# Substitutions in an antibody Fv against Pyrococcus abyssi QueD

The target was the putative 6-carboxy-5,6,7,8-tetrahydropterin synthase (QueD) of Pyrococcus abyssi.

Target sequence: MKRVVSIKRRIYWTKEFDSSHFLELEYESKCRRLHGHTYRVEVEIEGEPNEHGMIFDFNHLSELIKTLDHKVIVSEKWVRYEEGYVLIEKNDKLLKLPRSEVVVIDKPNVTAEYIAEWISERILENAGENVREIRVRVWEDPRSYAEITLTLKPQGS

Starting Fv, with heavy (HC) and light (LC) chains each numbered sequentially: VH: QVQLVESGGGVVQPGRSLRLSCTASGFTFSSYRMHWVRQAPAKGLEWVAYISYDGSNKQYADSVKGRFTFSRDNSQDTLYLQLNSLRPEDTAVYYCAKVYYSGEWYFDYWGQGTMVTVSS VL: AIRMTQSPSSFSASTGDRVTITCRASQGISSYVAWYQQKSGKAPKFLIYKASTLQSGVPSRFSGSGSGTDFTLTINSLQSEDFATYYCQQYYSYPLTFGQGTRVEIT

Structure prediction before any mutation:
Amino acid sequence: MKRVVSIKRRIYWTKEFDSSHFLELEYESKCRRLHGHTYRVEVEIEGEPNEHGMIFDFNHLSELIKTLDHKVIVSEKWVRYEEGYVLIEKNDKLLKLPRSEVVVIDKPNVTAEYIAEWISERILENAGENVREIRVRVWEDPRSYAEITLTLKPQGS
Amino acid sequence: QVQLVESGGGVVQPGRSLRLSCTASGFTFSSYRMHWVRQAPAKGLEWVAYISYDGSNKQYADSVKGRFTFSRDNSQDTLYLQLNSLRPEDTAVYYCAKVYYSGEWYFDYWGQGTMVTVSS
Amino acid sequence: AIRMTQSPSSFSASTGDRVTITCRASQGISSYVAWYQQKSGKAPKFLIYKASTLQSGVPSRFSGSGSGTDFTLTINSLQSEDFATYYCQQYYSYPLTFGQGTRVEIT
Repeated sequence: MKRVVSIKRRIYWTKEFDSSHFLELEYESKCRRLHGHTYRVEVEIEGEPNEHGMIFDFNHLSELIKTLDHKVIVSEKWVRYEEGYVLIEKNDKLLKLPRSEVVVIDKPNVTAEYIAEWISERILENAGENVREIRVRVWEDPRSYAEITLTLKPQGS
Repeated sequence: QVQLVESGGGVVQPGRSLRLSCTASGFTFSSYRMHWVRQAPAKGLEWVAYISYDGSNKQYADSVKGRFTFSRDNSQDTLYLQLNSLRPEDTAVYYCAKVYYSGEWYFDYWGQGTMVTVSS
Repeated sequence: AIRMTQSPSSFSASTGDRVTITCRASQGISSYVAWYQQKSGKAPKFLIYKASTLQSGVPSRFSGSGSGTDFTLTINSLQSEDFATYYCQQYYSYPLTFGQGTRVEIT
């Protein structure tokens, strides 16, 4: 410890989830159709241990990803709410689904980039002052991912 | 730390107008649906309105529809509630409130509130 | 709109008591219920979502239960900081509605 200048501590977590979605695109693409992926999420969090010796609780990450699993993910721009149901209108689609089967995200589209950003924001909301960085990768397939990195300011800045 | 601060309350006569503001910090404001909830003196809580993350979708309680207008400025992390044609029954503490995300409609963070009194 | 009816409207209790507050919805709302605590002059504080899930940082003496139309908030060993008004809220459909509140007072 006497020769150490600083210590960086980081945790890593990963999980898969199955979801359906479609994209809003101005051009022709099969991605405009309702379709599914087995997504893989990778989360890295840098910080200091809290009063329980954890940088971030892995159980929270597990519970968060469960909210996406086996759901249709849609943009808030495309939905209306009826008692117990979500009505989805976009790309010549009209879907009426039970509320429990849909995740409505506050993003303009449901790209891997926006899914990663949405996840990072949910993690941030549950991060204590001990967290300095949150990194989220969302893989749509084994070869490609989108990544969001949140760098957090120290308390009082 | 999520913080919401309301302002713009006051004492006004029936039929007059007020504009409430709510400033936000500690989260990515432009990514969240926001709400107003009010509480009349010695009464329960009443949901007033929501506004989508980008301001494009809004819904109002029937008691205020047509009189109140909800808006947001995401460049300043600020909500506005325009209160027109105020009535004595609009007398309440007005809270801005945040949901976890648009798929969840419970309020995980609240401001401290601003008091609106409508009396002759 | 879905009506939420709380009972009792108020009661007195001592520290260490087990407190039970009930909330009834005018129709089935699955588990879409949240509970809040409000102390005099303060904003509501979020306690429970999905009828039974405690928000991070809420003491384990608080618990929630119920599904459908009948819901309960329980405080298993009342502490001095727990004297407050408690509200249930349905979030099954718009307009969002709250119970009228239950005031827990010191004896």

All structures and binding outcomes described here were computed, not measured.

## HC S31D + Y50T

The predicted effect of HC S31D + Y50T on binding was strongly unfavorable. In CDR-H1, Ser31 had hydrogen-bonded to target Lys107 and Glu121. Aspartate formed a salt bridge with the lysine but pressed a negative charge against the glutamate, a plausible cost. In CDR-H2, Thr50 lost the tyrosine's glancing contact with target Tyr81. This variant could not separate the two effects, and the starting Fv remained the parent sequence.

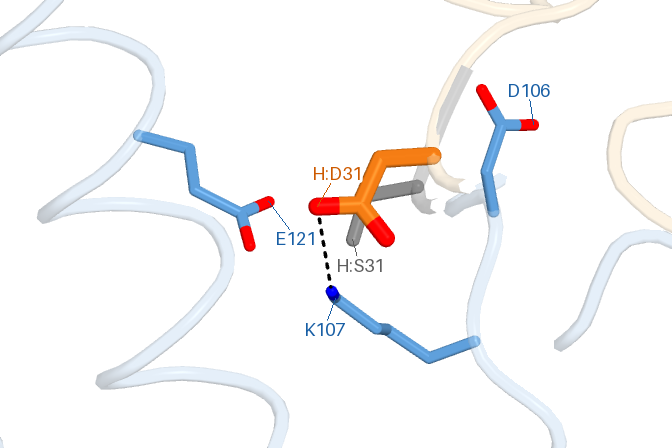
HC S31D, with the old side chain in gray, the new one in orange, and target Asp106, Lys107 and Glu121 in blue. Only one of the repeated predictions is pictured each time, with dashes for its possible hydrogen bonds; the text follows the consensus of the predictions, so the two can differ.

## HC Y50V

Placed in the parent sequence, HC Y50V appeared favorable to modelled binding and was carried forward. Tyrosine had only grazed target Tyr81, and valine made no lasting contact. HC Ser102 meanwhile traded a hydrogen bond to the backbone of target Val104 for packing against that residue. A smaller side chain may have let CDR-H3 settle differently, but the contacts did not clearly explain the gain.

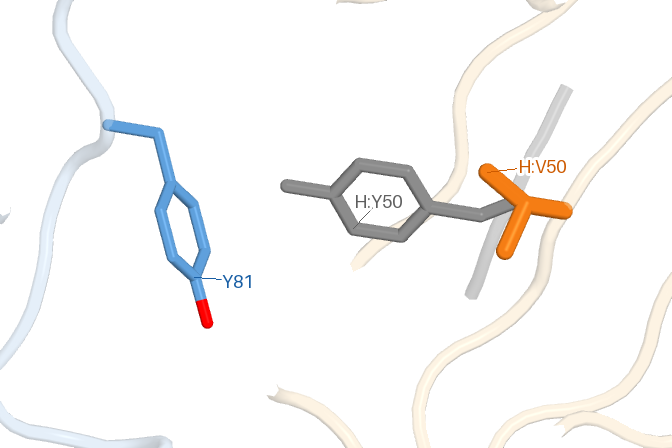
HC Y50V with target Tyr81.

## HC V50T + V99E

HC V50T + V99E likely disfavored complex formation and was dropped. Neither position engaged the target before or after. Despite new contacts elsewhere, HC Tyr32 lost its hydrogen bond to target Arg122, and HC Tyr100 stopped packing against that arginine. A charge at position 99 may have disturbed the base of CDR-H3.

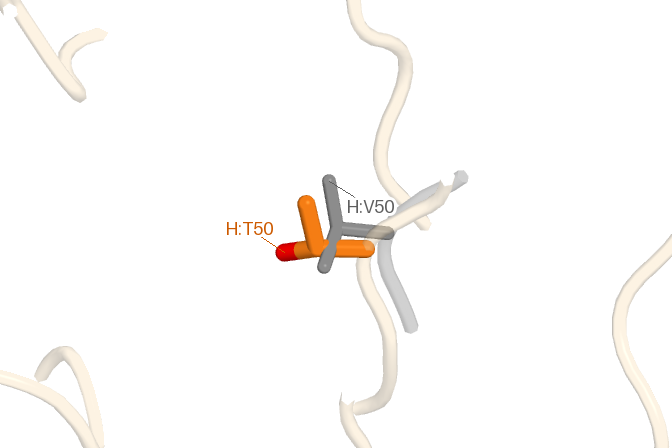
HC V50T, with no target residue near enough to draw.

## HC V50T + W105S

Following HC V50T + W105S, the complex showed severely impaired predicted binding, so the parent sequence stood. Trp105 in CDR-H3 had rested against target Tyr81 and Arg99, both good partners for a broad aromatic ring. Serine probably could not replace that surface, although the variant's placement was too uncertain to read new contacts.

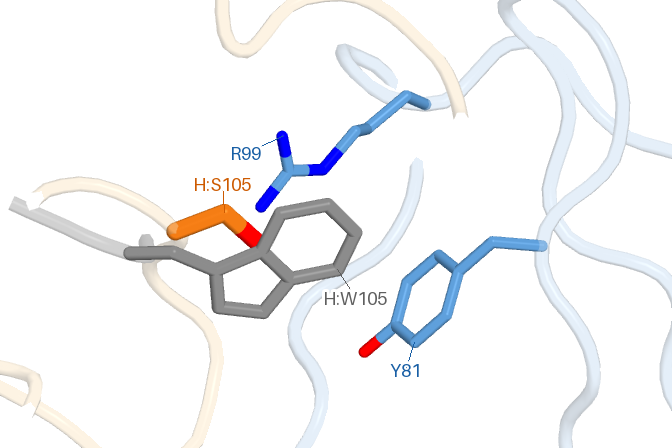
HC W105S with target Tyr81 and Arg99.

## HC S30T + V50T

The computed verdict on HC S30T + V50T was steady binding, and the pair was not kept. Position 30 in CDR-H1, like position 50, had no persistent target contact with either side chain. Gains and losses elsewhere apparently balanced out.

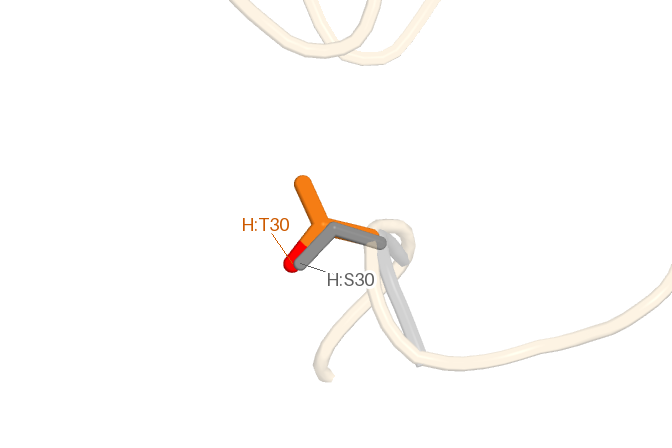
HC S30T, with no target residue close enough to show.

## HC V50T + N57Y

In short, HC V50T + N57Y likely made no difference to binding. Asn57 in CDR-H2 had brushed target Glu76, and the larger tyrosine found no stable partner. Some contacts elsewhere disappeared, including a hydrogen bond from LC Gln27 to target Glu83, without evident cost. The parent sequence was retained.

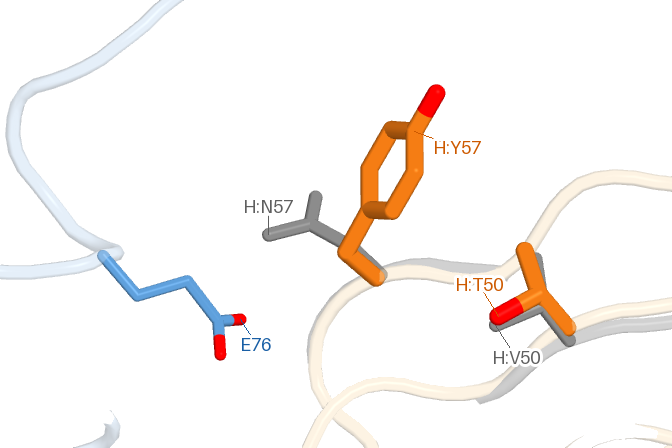
HC N57Y + V50T with target Glu76.

## HC V50T + LC Y92F

HC V50T + LC Y92F was evaluated as neutral for predicted binding and was set aside. In CDR-L3, phenylalanine preserved the tyrosine's packing against target Glu83 and Gly84 and its backbone hydrogen bond to target Arg99. The hydroxyl therefore seemed dispensable.

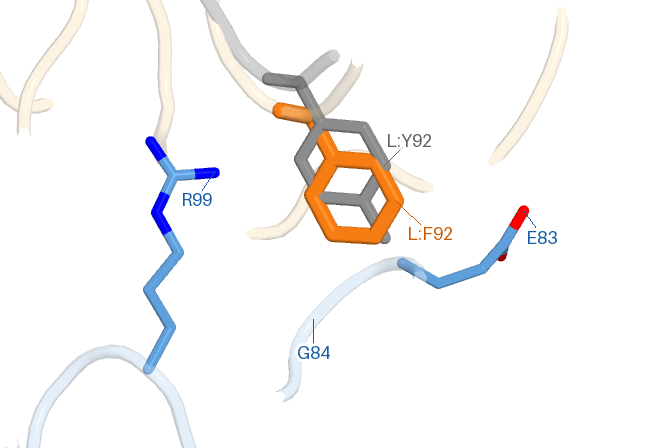
LC Y92F with target Glu83, Gly84 and Arg99.

## HC V50T + S102G

HC V50T + S102G seemed slightly favorable to modelled binding, and both substitutions entered the parent sequence. Ser102 in CDR-H3 had packed against target Glu76 and Val104 and hydrogen-bonded to target Tyr81 and Asp106. Glycine kept only the bond from its backbone to Asp106, while LC Tyr92 gained one to the backbone of target Gly84. Glycine's conformational freedom may have eased the loop's fit enough to offset the lost contacts.

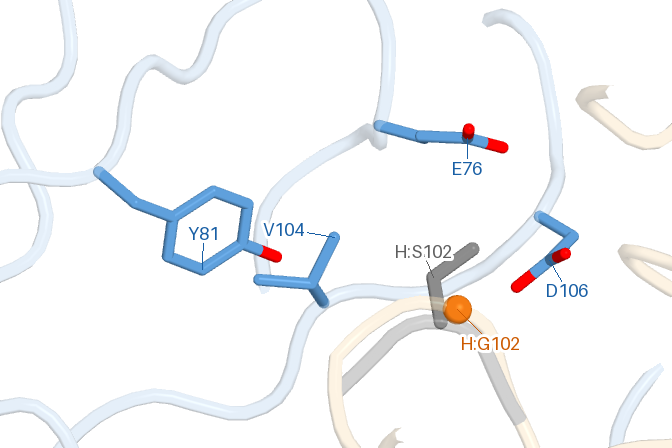
HC S102G with target Glu76, Tyr81, Val104 and Asp106.

## HC S30D + G102S

HC S30D + G102S likely disfavored complex formation slightly and was not adopted. HC position 30 still had no regular partner. The restored HC Ser102 regained packing against target Glu76 and a side-chain hydrogen bond to target Asp106, so additional contacts did not guarantee a better prediction.

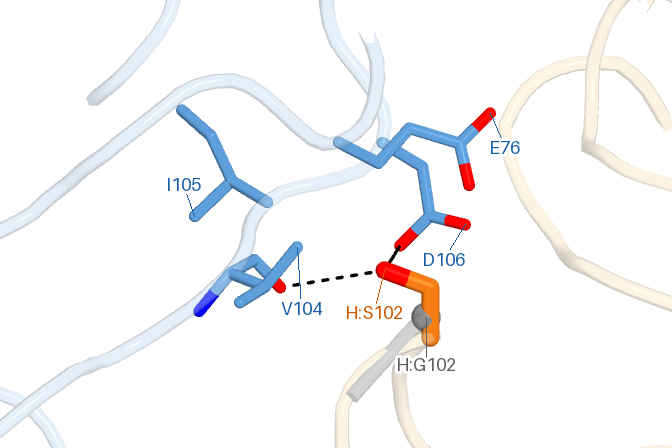
HC G102S with target Glu76, Val104, Ile105 and Asp106.

## HC Y100H + G102S

After HC Y100H + G102S, predicted binding fell sharply, and the variant was discarded. Tyr100 in CDR-H3 had lain against target Arg122 and Glu125, with its backbone bonded to the arginine. No reliable binding arrangement emerged for the variant. Since serine at HC position 102 had been tolerated before, the smaller, more polar histidine ring was the likelier cause.

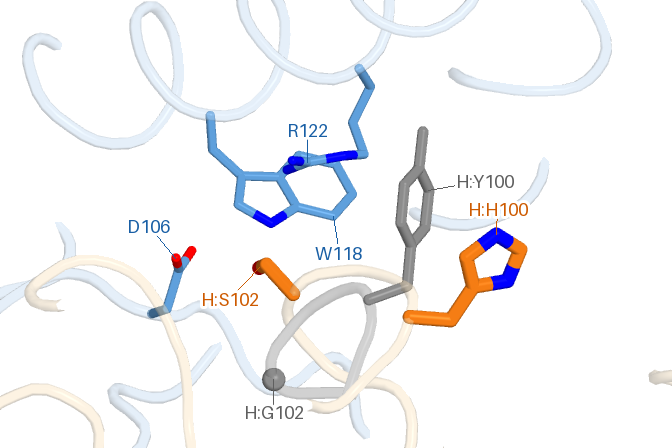
HC Y100H + G102S, with the old binder overlaid on the new pose, beside target Asp106, Trp118 and Arg122.

## HC T50V + Q59Y + G102S

For HC T50V + Q59Y + G102S, the computed verdict was worsened binding, leaving the parent sequence unchanged. CDR-H2 positions 50 and 59 held no sustained target contact in either form. HC Ser102 added contacts with target Tyr81, Val104 and Asp106, while HC Arg33 lost its backbone hydrogen bond to Asp106. That loss may have mattered, but no single substitution could be blamed.

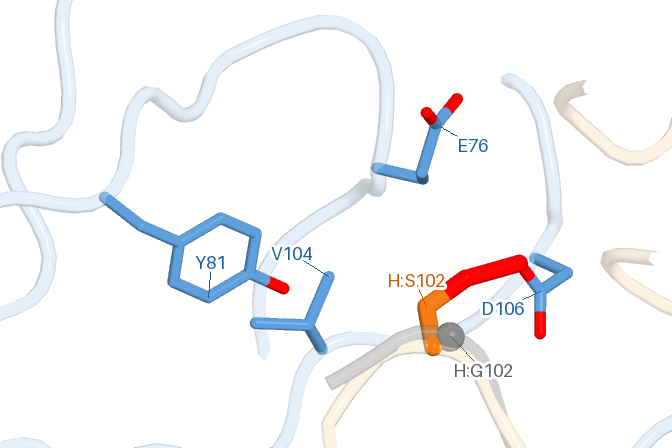
HC G102S with target Glu76, Tyr81, Val104 and Asp106.

## HC T28V + Y100W + G103N

The upshot of HC T28V + Y100W + G103N was slightly better predicted binding, and all three joined the parent sequence. In CDR-H1, Val28 packed against target Glu121 as threonine had. HC Trp100 kept the contacts with target Arg122 and gave up Glu125, while its larger ring reached target Leu64 and Thr67.

In CDR-H3, Asn103 retained glycine's backbone bond to target Arg99, added packing against target Tyr81 and Val104, and hydrogen-bonded to the backbone of target Val102 and Val104. An amide can both donate and accept hydrogen bonds, which suits exposed strand backbone. HC Gly102 also gained backbone bonds to target Tyr81 and Val104. The modest benefit could be credited only to the set.

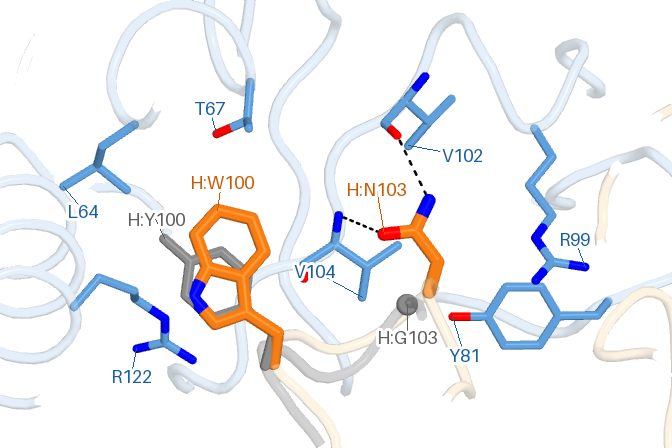
HC Y100W + G103N with target Leu64, Thr67, Tyr81, Arg99, Val102, Val104 and Arg122.

## HC S31K

The prediction for HC S31K was strongly unfavorable, and it was rejected. Serine had bridged target Lys107 and Glu121, whereas the lysine variant could not be placed reliably. Its bulk, or repulsion from Lys107, may have been responsible. Together with the earlier aspartate variant, this suggested that a site flanked by opposite charges suited a small, neutral hydrogen-bonding residue.

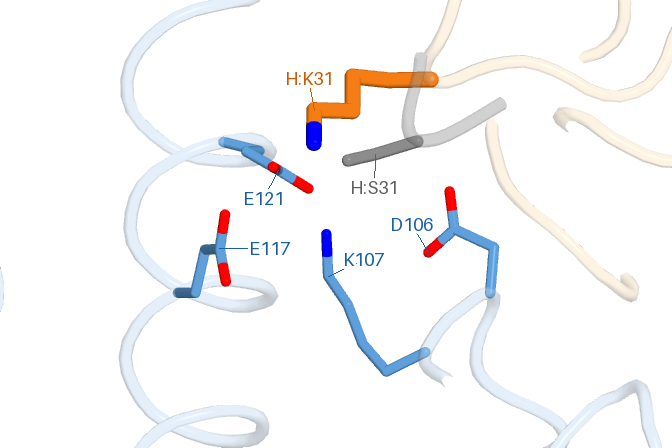
HC S31K with target Asp106, Lys107, Glu117 and Glu121.

## LC Y91S

LC Y91S appeared inconsequential for modelled binding and was not carried forward. This CDR-L3 position bonded to target Arg99 through its backbone both before and after, which probably explained why the ring could go.

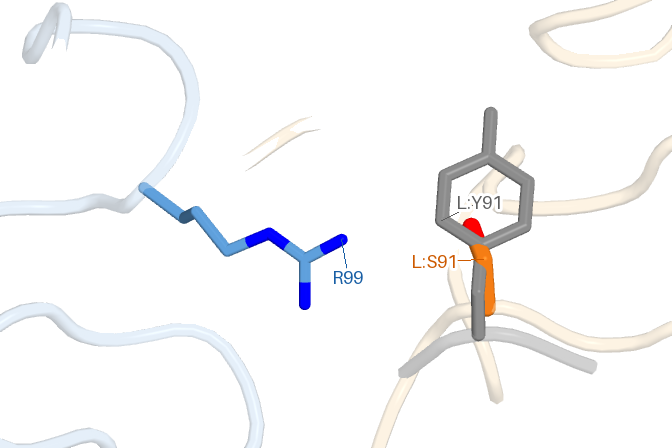
LC Y91S with target Arg99.

## The final design

The best design carried HC T28V + Y50T + Y100W + S102G + G103N. It was predicted to bind far better than the starting Fv, and its interface was modelled with confidence.

Final sequence: VH: QVQLVESGGGVVQPGRSLRLSCTASGFVFSSYRMHWVRQAPAKGLEWVATISYDGSNKQYADSVKGRFTFSRDNSQDTLYLQLNSLRPEDTAVYYCAKVWYGNEWYFDYWGQGTMVTVSS VL: AIRMTQSPSSFSASTGDRVTITCRASQGISSYVAWYQQKSGKAPKFLIYKASTLQSGVPSRFSGSGSGTDFTLTINSLQSEDFATYYCQQYYSYPLTFGQGTRVEIT

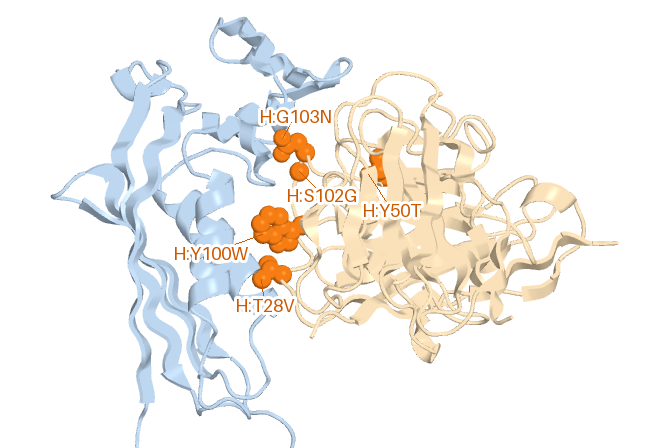
The whole final complex, with the target in pale blue, the binder in pale orange, and side chains that differ from the start as orange spheres.

## What the predictions favored

The predictions favored an interface centered on CDR-H3. Large aromatics suited HC position 100, against target Arg122, and HC position 105, against target Tyr81 and Arg99. Between them, HC Gly102 and Asn103 offered flexibility and hydrogen bonds to the target strand around Val104. A small, neutral serine suited HC position 31, and valine or threonine suited HC position 50. Salt bridges from HC Arg33, Asp54 and Lys98 to target Glu76, Lys77 and Glu125, respectively, surrounded this core, though they were never varied. LC position 92 accepted either ring tried, and LC position 91 did not need one.

The predictions argued against a charge at HC position 31 and, on the evidence of combined substitutions, against smaller side chains at HC positions 100 and 105 or glutamate at HC position 99.